# Editing a helical minibinder against FAM136A

The target is protein FAM136A from Protostomia: MDDAQARVQKAVNSMWNTLDKDCLRKVQIEMLNCSLDCCKNQSLNIEEVQGCMERCSSKLSNTQTFIQNELQMFEDRLQRCVRDCQDRTKDQIGPNPSETELHKHKAGLEKCVVKCVDNHIDLFPNFIKKLTESIKKS

The starting binder has 67 residues: SAMDLIRFFALQIELKVVQWLRRILEQQYQIWLKSPPDTSQAEYFERRREEFRARIAEIRAQIEALR

Computed backbone of the complex, before any changes:
């Protein structure tokens, strides 16, 4: 389990760096250029500059919403995978299991859960592709 | 424990999202500081900066509880 946590952290860091280079930095630059243009527009009073800068955030908000929705779908898929692991383990446990048998089943459950996580890490390239395409279309 | 790993996974990604939004807010604030001063907008940025700091601290605490 600790080893799986380390793989998750490393995989998320790597995925985020790729996502940044492929699309998130472009969204960031667009929002910042929009904000800079607001501040340079000398026909706007102070209150109008504030309103202008607030309006620059729409693509950023859409990107945040898309990521949040994809995270919910990821979590739901992981929960179903883990529940299948738990159900299969319960089906294998007979009446009055020994301590040795329980230890084996716990180890088997852990391997099944780790495989669920690793399989979902392998989906990160698809997640990056979907987000990048969604942002280019908006 | 199995659910803890799923939660750890979700928290790692949420942390990246919130950190990214915080960095963008900080950069927007630096752009604003180079413009004419506006006390009401400064209060907005200071409030948002504290909100992000607090959320990140909460997420990091939850991650450490799962280690």
């Amino acid at each position: 389990m600790d080893d799986a946590q380390a793989r998750v952290q490393k995989a998320v860091n790597s995925m985020w760096n790729t996502l940044d280079k492929d699309c998130l930095r472009k969204v960031q630059i667009e929002m910042l250029n929009c904000s800079l243009d607001c501040c340079k527009n000398q026909s706007l009073n102070i209150e109008e500059v504030q309103g202008c800068m607030e309006r620059c955030s729409s693509k950023l908000s859409n990107t945040q919403t898309f990521i949040q929705n994809e995270l919910q779908m990821f979590e739901d898929r992981l929960q179903r995978c883990v529940r299948d692991c738990q159900d299969r383990t319960k089906d294998q446990i007979g009446p009055n299991p020994s301590e040795t048998e329980l230890h084996k089943h716990k180890a088997g459950l852990e391997k099944c859960v780790v495989k669920c996580v690793d399989n979902h890490i392998d989906l990160f390239p698809n997640f990056i592709k979907k987000l990048t395409e969604s942002i280019k279309k908006s | 424990s199995a659910m803890d790993l799923i939660r750890f996974f979700a928290l790692q990604i949420e942390l990246k999202v919130v950190q990214w939004l915080r960095r963008i807010l900080e950069q927007q604030y630096q752009i604003w500081l180079k413009s004419p001063p506006d006390t009401s907008q400064a209060e907005y940025f200071e409030r948002r900066r504290e909100e992000f700091r607090a959320r990140i601290a909460e997420i990091r605490a939850q991650i450490e509880a799962l280690r």

The site is an extended, mostly helical surface along which the binder lays its first helix. At one end, binder Leu5, Ile6 and Phe9 meet nonpolar target residues, including Val8, Leu78 and Val117. In the middle, binder Val17 and Trp20 touch target Trp16, and at the far end binder Trp32 rests against target Met53.

All structures and binding effects here are computed, not measured. Each round edits the current lead, the best binder so far, and is judged against it.

## Round 1: leucine in place of Ile24, tyrosine in place of Arg67

With Leu24 and Tyr67, the binder ranks about the same. Leucine keeps isoleucine's contacts with target Gln28 and Leu60 but loses Met31, and tyrosine gives up a hydrogen bond to target Gln9. New packing elsewhere, on target Gln50 and Met53, may compensate. The starting design remains the current lead.

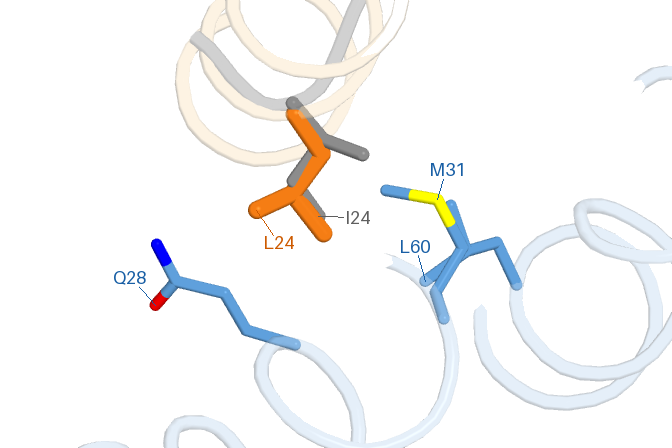
Leucine in place of Ile24 near target Gln28, Met31 and Leu60, with the old side chain gray, the new one orange and target residues blue. In every panel, a dashed line is a polar contact in that particular model; a bond that most other predictions lack is treated as absent in the text.

## Round 2: glutamine in place of Met3, methionine in place of Trp20

The predicted effect of Gln3 with Met20 is negative. Position 3 only grazes the target either way. Methionine at 20 still meets target Trp16 and Leu24 but loses Val27, Leu60 and Thr63, suggesting that a slender chain cannot replace the broad indole ring. Neither edit is kept.

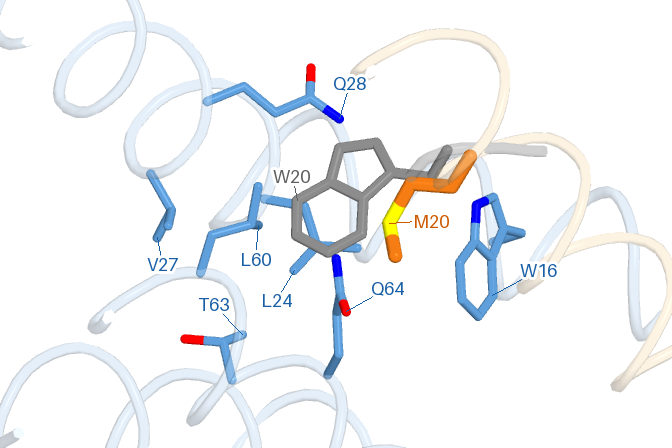
Methionine in place of Trp20, near target Trp16, Leu24, Val27, Leu60 and Thr63.

## Round 3: tyrosine in place of Val17

Tyr17 brings a predicted gain. Valine touches only target Trp16, whereas tyrosine also reaches Ile67, Gln68 and Leu71 and hydrogen-bonds to the backbone of Gln64. In this design, the longer reach of the ring and its polar tip probably accounts for the benefit. Tyr17 joins the current lead.

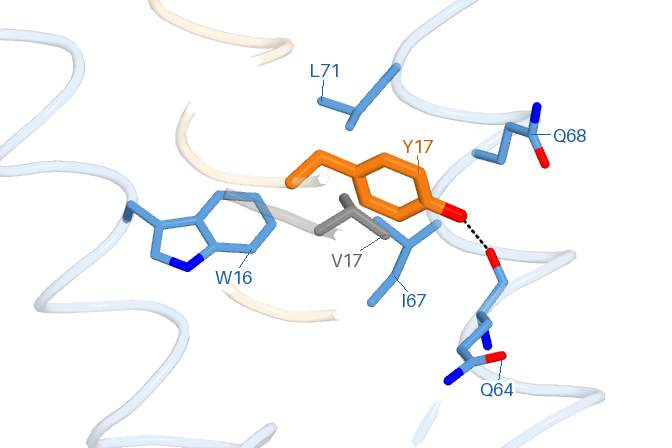
Tyrosine in place of Val17, near target Trp16, Gln64, Ile67, Gln68 and Leu71.

## Round 4: methionine in place of Phe9, arginine in place of Ala10

Predicted affinity falls with Met9 and Arg10. Where alanine hardly reaches the target, arginine forms a salt bridge with target Glu75 and a hydrogen bond to Gln68. Methionine, however, loses target Val12 and Val117 while picking up Phe74. Losing the aromatic ring may outweigh the new polar bonds, and both edits are dropped.

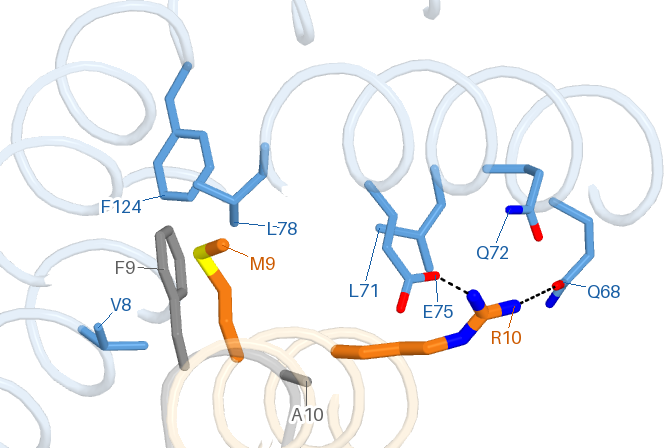
Methionine in place of Phe9 and arginine in place of Ala10, near target Val8, Gln68, Glu75 and Leu78.

## Round 5: aspartate in place of Ser1

Asp1 leaves the ranking essentially unchanged. Both side chains merely brush target Met1, so the added charge seems to have little to act on. Ser1 stays.

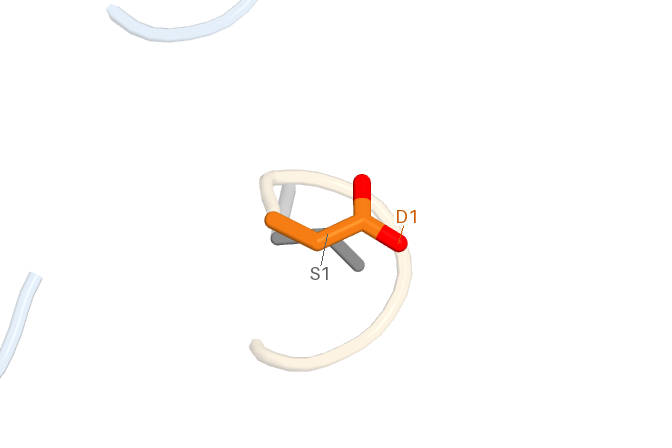
Aspartate in place of Ser1, with no target residue close enough to draw.

## Round 6: threonine in place of Ser1, glutamate in place of Phe8

The binder ranks worse with Thr1 and Glu8. Position 1 stays peripheral. Phe8 lies against target Gln5, Val8 and Gln9, while glutamate only skims Gln5, so trading a flat nonpolar face for a charge is the likelier cause. The pair is discarded.

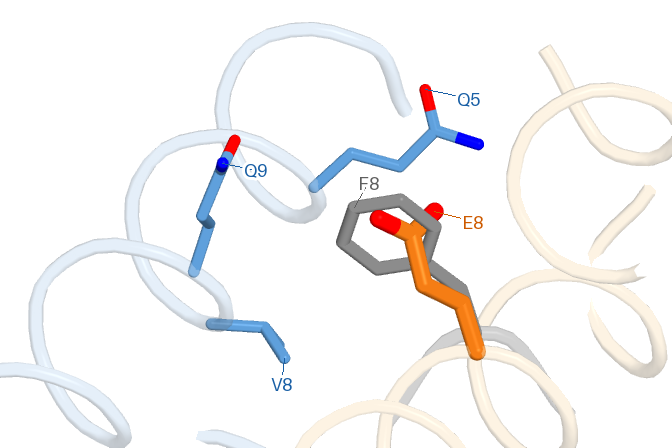
Glutamate in place of Phe8, near target Gln5, Val8 and Gln9.

## Round 7: valine in place of Ala2

The predicted effect of Val2 is neutral. It adds target Leu109 to alanine's contacts with Glu110 and Val113, but neighboring binder residues lose target Val82 and Val114, perhaps cancelling any benefit. Ala2 stays.

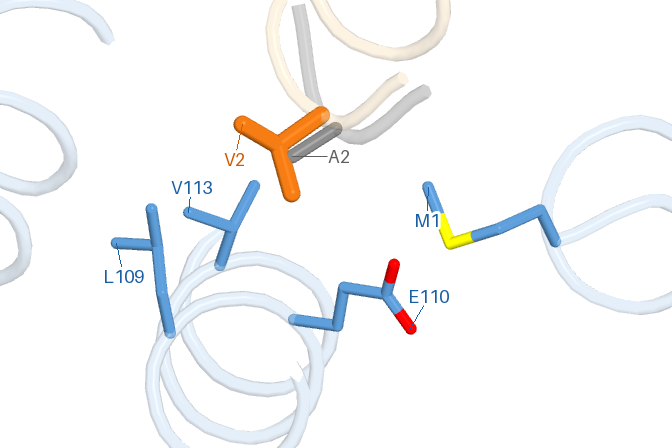
Valine in place of Ala2, near target Leu109, Glu110 and Val113.

## Round 8: valine in place of both Tyr17 and Ile24

The two valines give a predicted loss. Val17 retreats to target Trp16 alone, surrendering the ring's wider packing and hydrogen bond. Val24 keeps target Leu60 and adds Gln28 and Met31, so suspicion falls on position 17, consistent with round 3. The current lead stands.

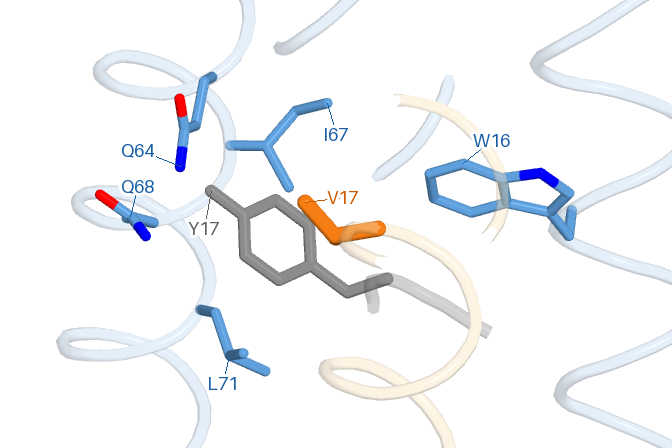
Valine in place of Tyr17, near target Trp16, Gln64, Ile67 and Leu71.

## Round 9: valine in place of Ile6, lysine in place of Arg67

Predicted affinity holds steady with Val6 and Lys67. The shorter valine keeps target Leu78 and Val82 but misses Val113, and lysine loses the hydrogen bond to target Gln9. Both lost contacts appear dispensable, though neither edit is adopted.

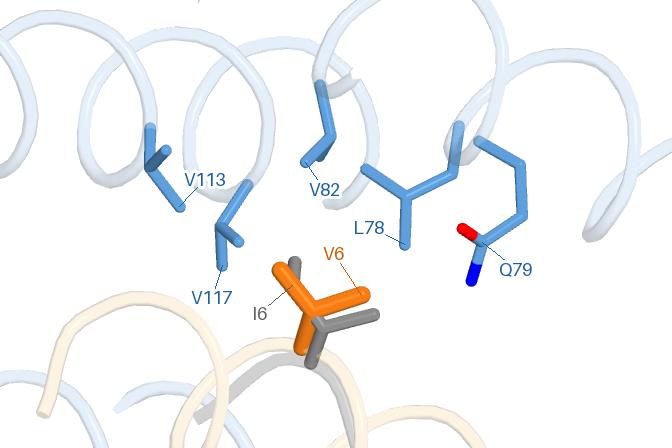
Valine in place of Ile6, near target Leu78, Val82 and Val113.

## Round 10: valine in place of Phe9, tryptophan in place of Ile13

Val9 with Trp13 produces a large predicted loss. Valine loses target Val12 and Phe124, though it gains Phe74. Tryptophan also leaves target Val12, while adding Met15, Trp16, Phe124 and Phe127. More contacts need not mean a better fit: valine may underfill this nonpolar patch while tryptophan crowds it. Both are rejected.

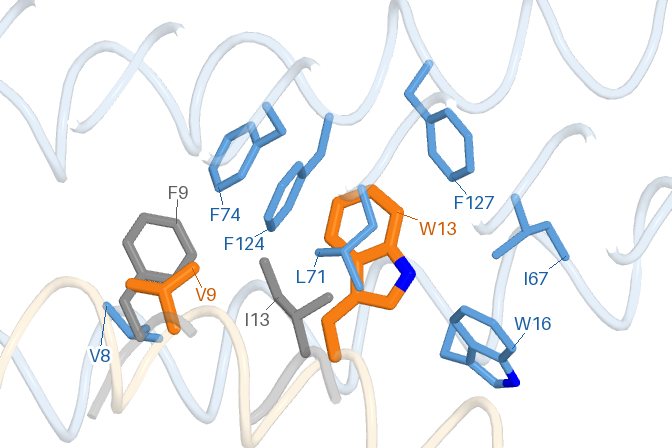
Valine in place of Phe9 and tryptophan in place of Ile13, near target Val8, Trp16, Phe74, Phe124 and Phe127.

## Round 11: alanine in place of Ser35, lysine in place of Gln41

With Ala35 and Lys41, predicted affinity rises. Serine only grazes target Cys39, whereas alanine settles against Met53. On the binder's second helix, Gln41 has no stable partner, but lysine forms a salt bridge with target Glu54. Nonpolar packing, charge pairing or both could be responsible, and both edits enter the current lead.

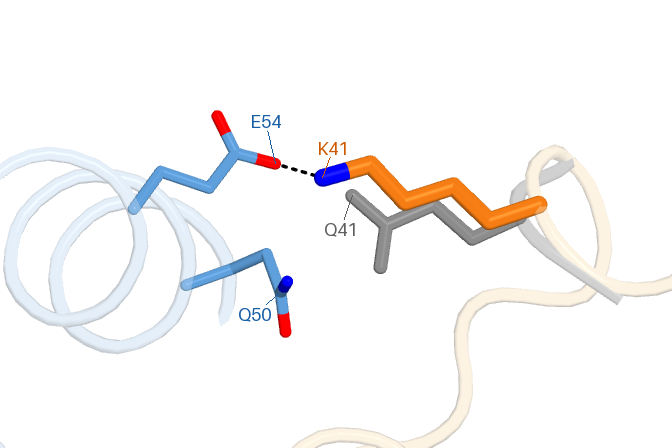
Lysine in place of Gln41, near target Gln50 and Glu54.

## Round 12: asparagine in place of Leu21, isoleucine in place of Pro36

The design carrying Asn21 and Ile36 ranks better. Leucine simply rests against target Gln64, while asparagine hydrogen-bonds to it, a natural pairing of amides. In the binder's loop, position 36 shifts from target Ile46 to Gln50, and binder Gln28, Ile31 and Trp32 gain contacts. This end may now sit more snugly, although the edits' contributions cannot be separated. Both carry forward.

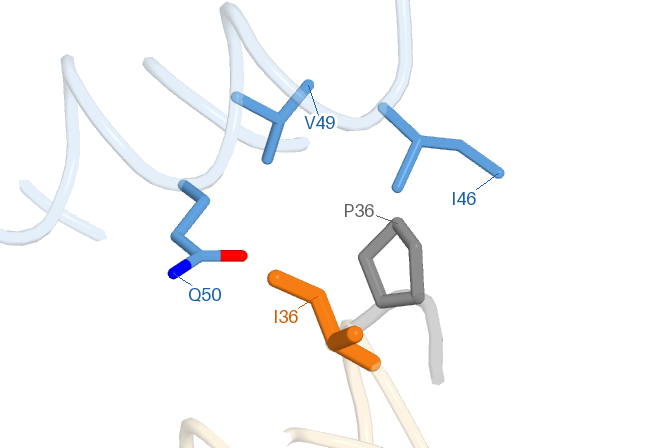
Isoleucine in place of Pro36, near target Ile46, Val49 and Gln50.

## Round 13: methionine in place of Gln28, valine in place of Ile31

Met28 and Val31 make no clear predicted difference. Methionine touches target Met31 as glutamine does. The smaller valine draws back from target Leu32, Ser35 and Met53, and the contacts do not explain why no penalty follows. Neither is retained.

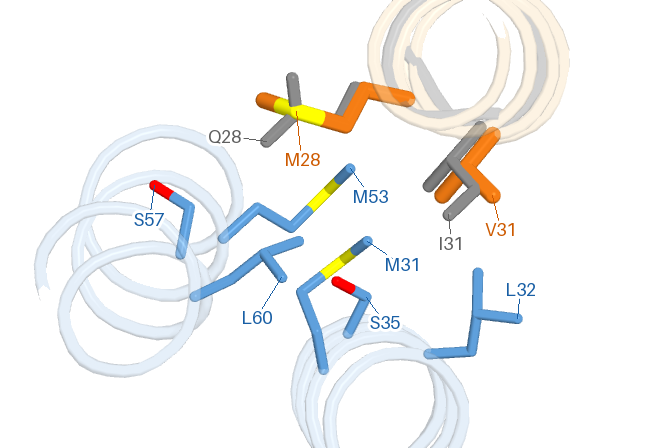
Methionine in place of Gln28 and valine in place of Ile31, near target Met31, Leu32, Ser35 and Met53.

## Round 14: valine in place of Trp20, asparagine in place of Ile24

For Val20 with Asn24, the predicted effect is negative. Valine keeps only target Trp16, losing Leu24, Gln64, Ile67 and a hydrogen bond to Gln28. Asparagine makes its own hydrogen bond to target Gln28 and keeps Leu60, but loses Gln64. As in round 2, removing the indole is a plausible cause. Both edits are dropped.

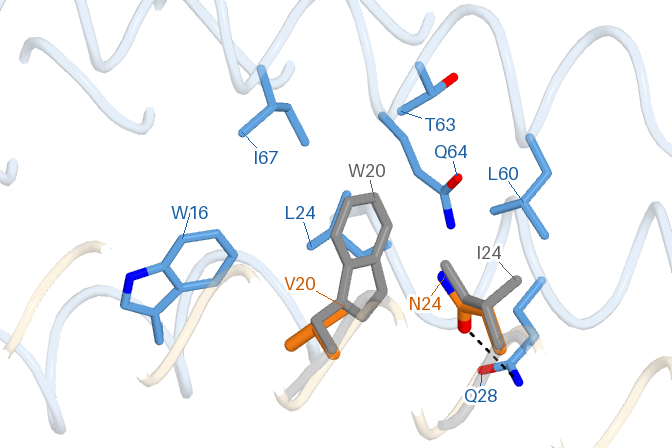
Valine in place of Trp20 and asparagine in place of Ile24, near target Trp16, Leu24, Gln28 and Leu60.

## Round 15: serine in place of Ile24

Ser24 ranks about level with the current lead. It exchanges packing against target Gln28, Leu60 and Gln64 for a hydrogen bond to Gln28. Tolerance of a small polar residue here points further toward position 20 as the source of the previous loss. Ile24 stays.

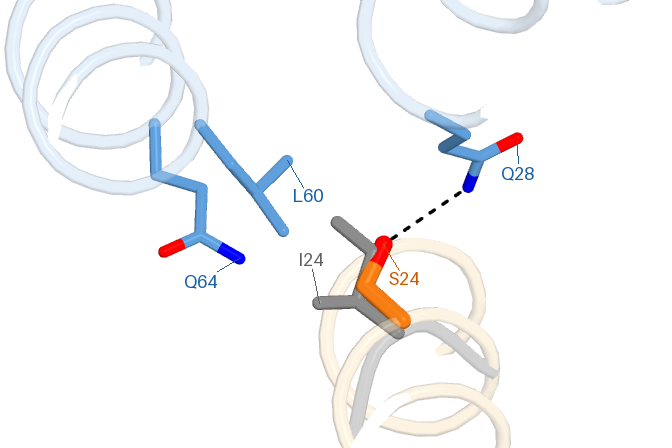
Serine in place of Ile24, near target Gln28, Leu60 and Gln64.

## Round 16: arginine in place of Tyr17

Predicted affinity scarcely moves with Arg17. It loses target Trp16, Ile67 and the backbone bond to Gln64, but still reaches Gln68 and Leu71. Its long chain may partly stand in for the ring. Tyr17 is retained.

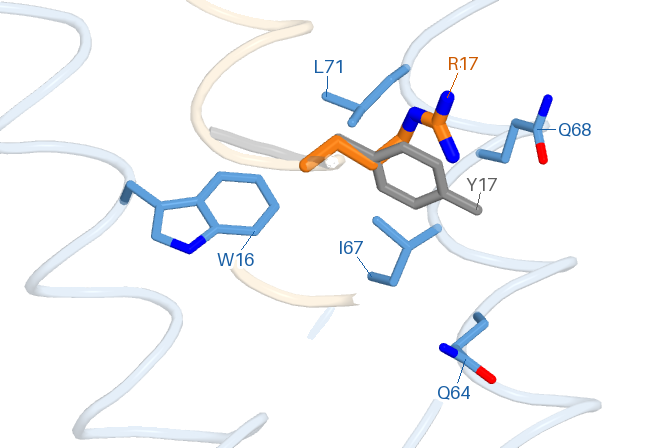
Arginine in place of Tyr17, near target Trp16, Gln68 and Leu71.

## Round 17: lysine in place of Ala10, arginine in place of Trp32

Together, Lys10 and Arg32 have a neutral predicted effect. Reaching beyond alanine, lysine lies against target Glu75 and hydrogen-bonds to Gln79. Arginine loses tryptophan's contact with target Gln50 but keeps Met53 and forms a salt bridge with Glu54. The new bonds may only repay the cost of taking charged groups out of water. Neither edit is kept.

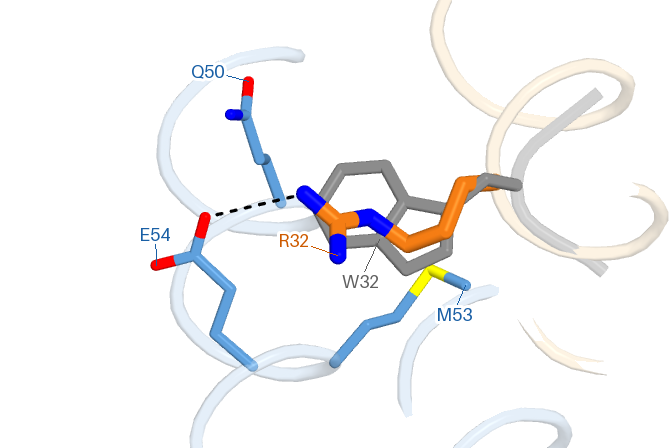
Arginine in place of Trp32, near target Gln50, Met53 and Glu54.

## Round 18: valine in place of Tyr17, glutamate in place of Arg23

The ranking is about the same with Val17 and Glu23. Valine again touches only target Trp16, which Arg23 grazes, and glutamate finds no stable partner. Given rounds 3 and 8, the contacts leave this result unexplained. Glu23 may compensate, or the edits adopted since may reduce reliance on tyrosine. The current lead stands.

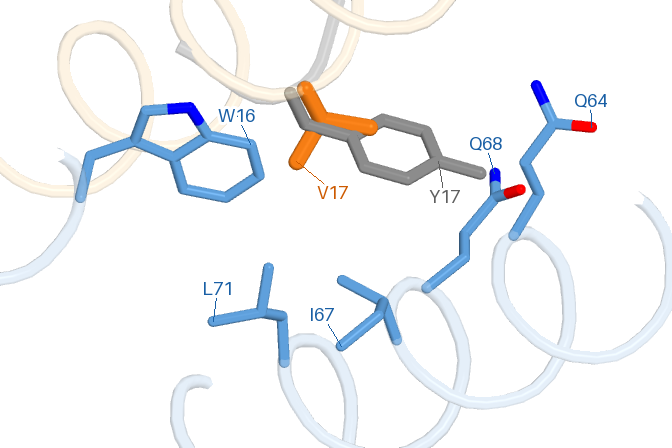
Valine in place of Tyr17, near target Trp16, Gln64, Gln68 and Leu71.

## The resulting design

The best design is that of round 12, which combines Tyr17, Asn21, Ala35, Ile36 and Lys41. It ranks far better than the start, and its interface is predicted with confidence.

Its sequence is: SAMDLIRFFALQIELKYVQWNRRILEQQYQIWLKAIPDTSKAEYFERRREEFRARIAEIRAQIEALR

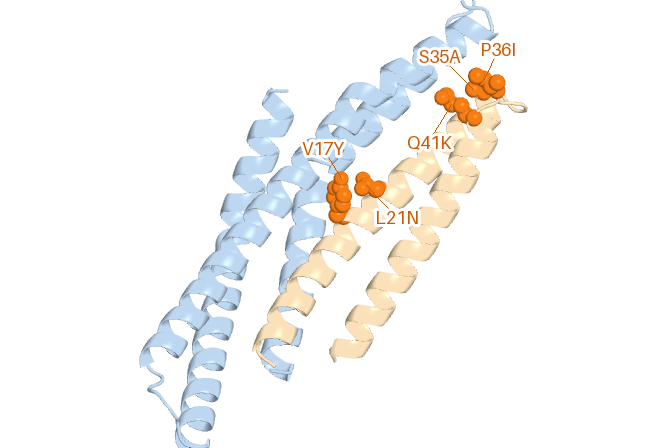
The whole final complex, with the target pale blue, the binder pale orange and side chains that differ from the start as orange spheres.

## What FAM136A wants from a binder

The predictions favor an aromatic face on the binder's first helix: Phe8 against target Val8, Phe9 among target Val12, Leu78 and Phe124, and Trp20 beside target Trp16 and Leu24. Every design replacing one of these ranks worse, although each also carries a second edit. Tyrosine at binder position 17 gives the only gain traced to a single edit, but its advantage appears to depend on the surrounding sequence.

Further along, the predictions favor two pairs of binder residues. One combines a small nonpolar side chain at 35, against target Met53, with a positive charge at 41, facing target Glu54. The other combines an amide at 21, bonding to target Gln64, with isoleucine at 36, against target Gln50.

Binder positions 1, 2, 24 and 67 appear tolerant, and designs with a positive charge at 10 show no predicted gain. The changes to avoid are shrinking Phe9 or Trp20, putting an acid in place of Phe8 and, above all, combining a small residue at 9 with a bulky one at 13.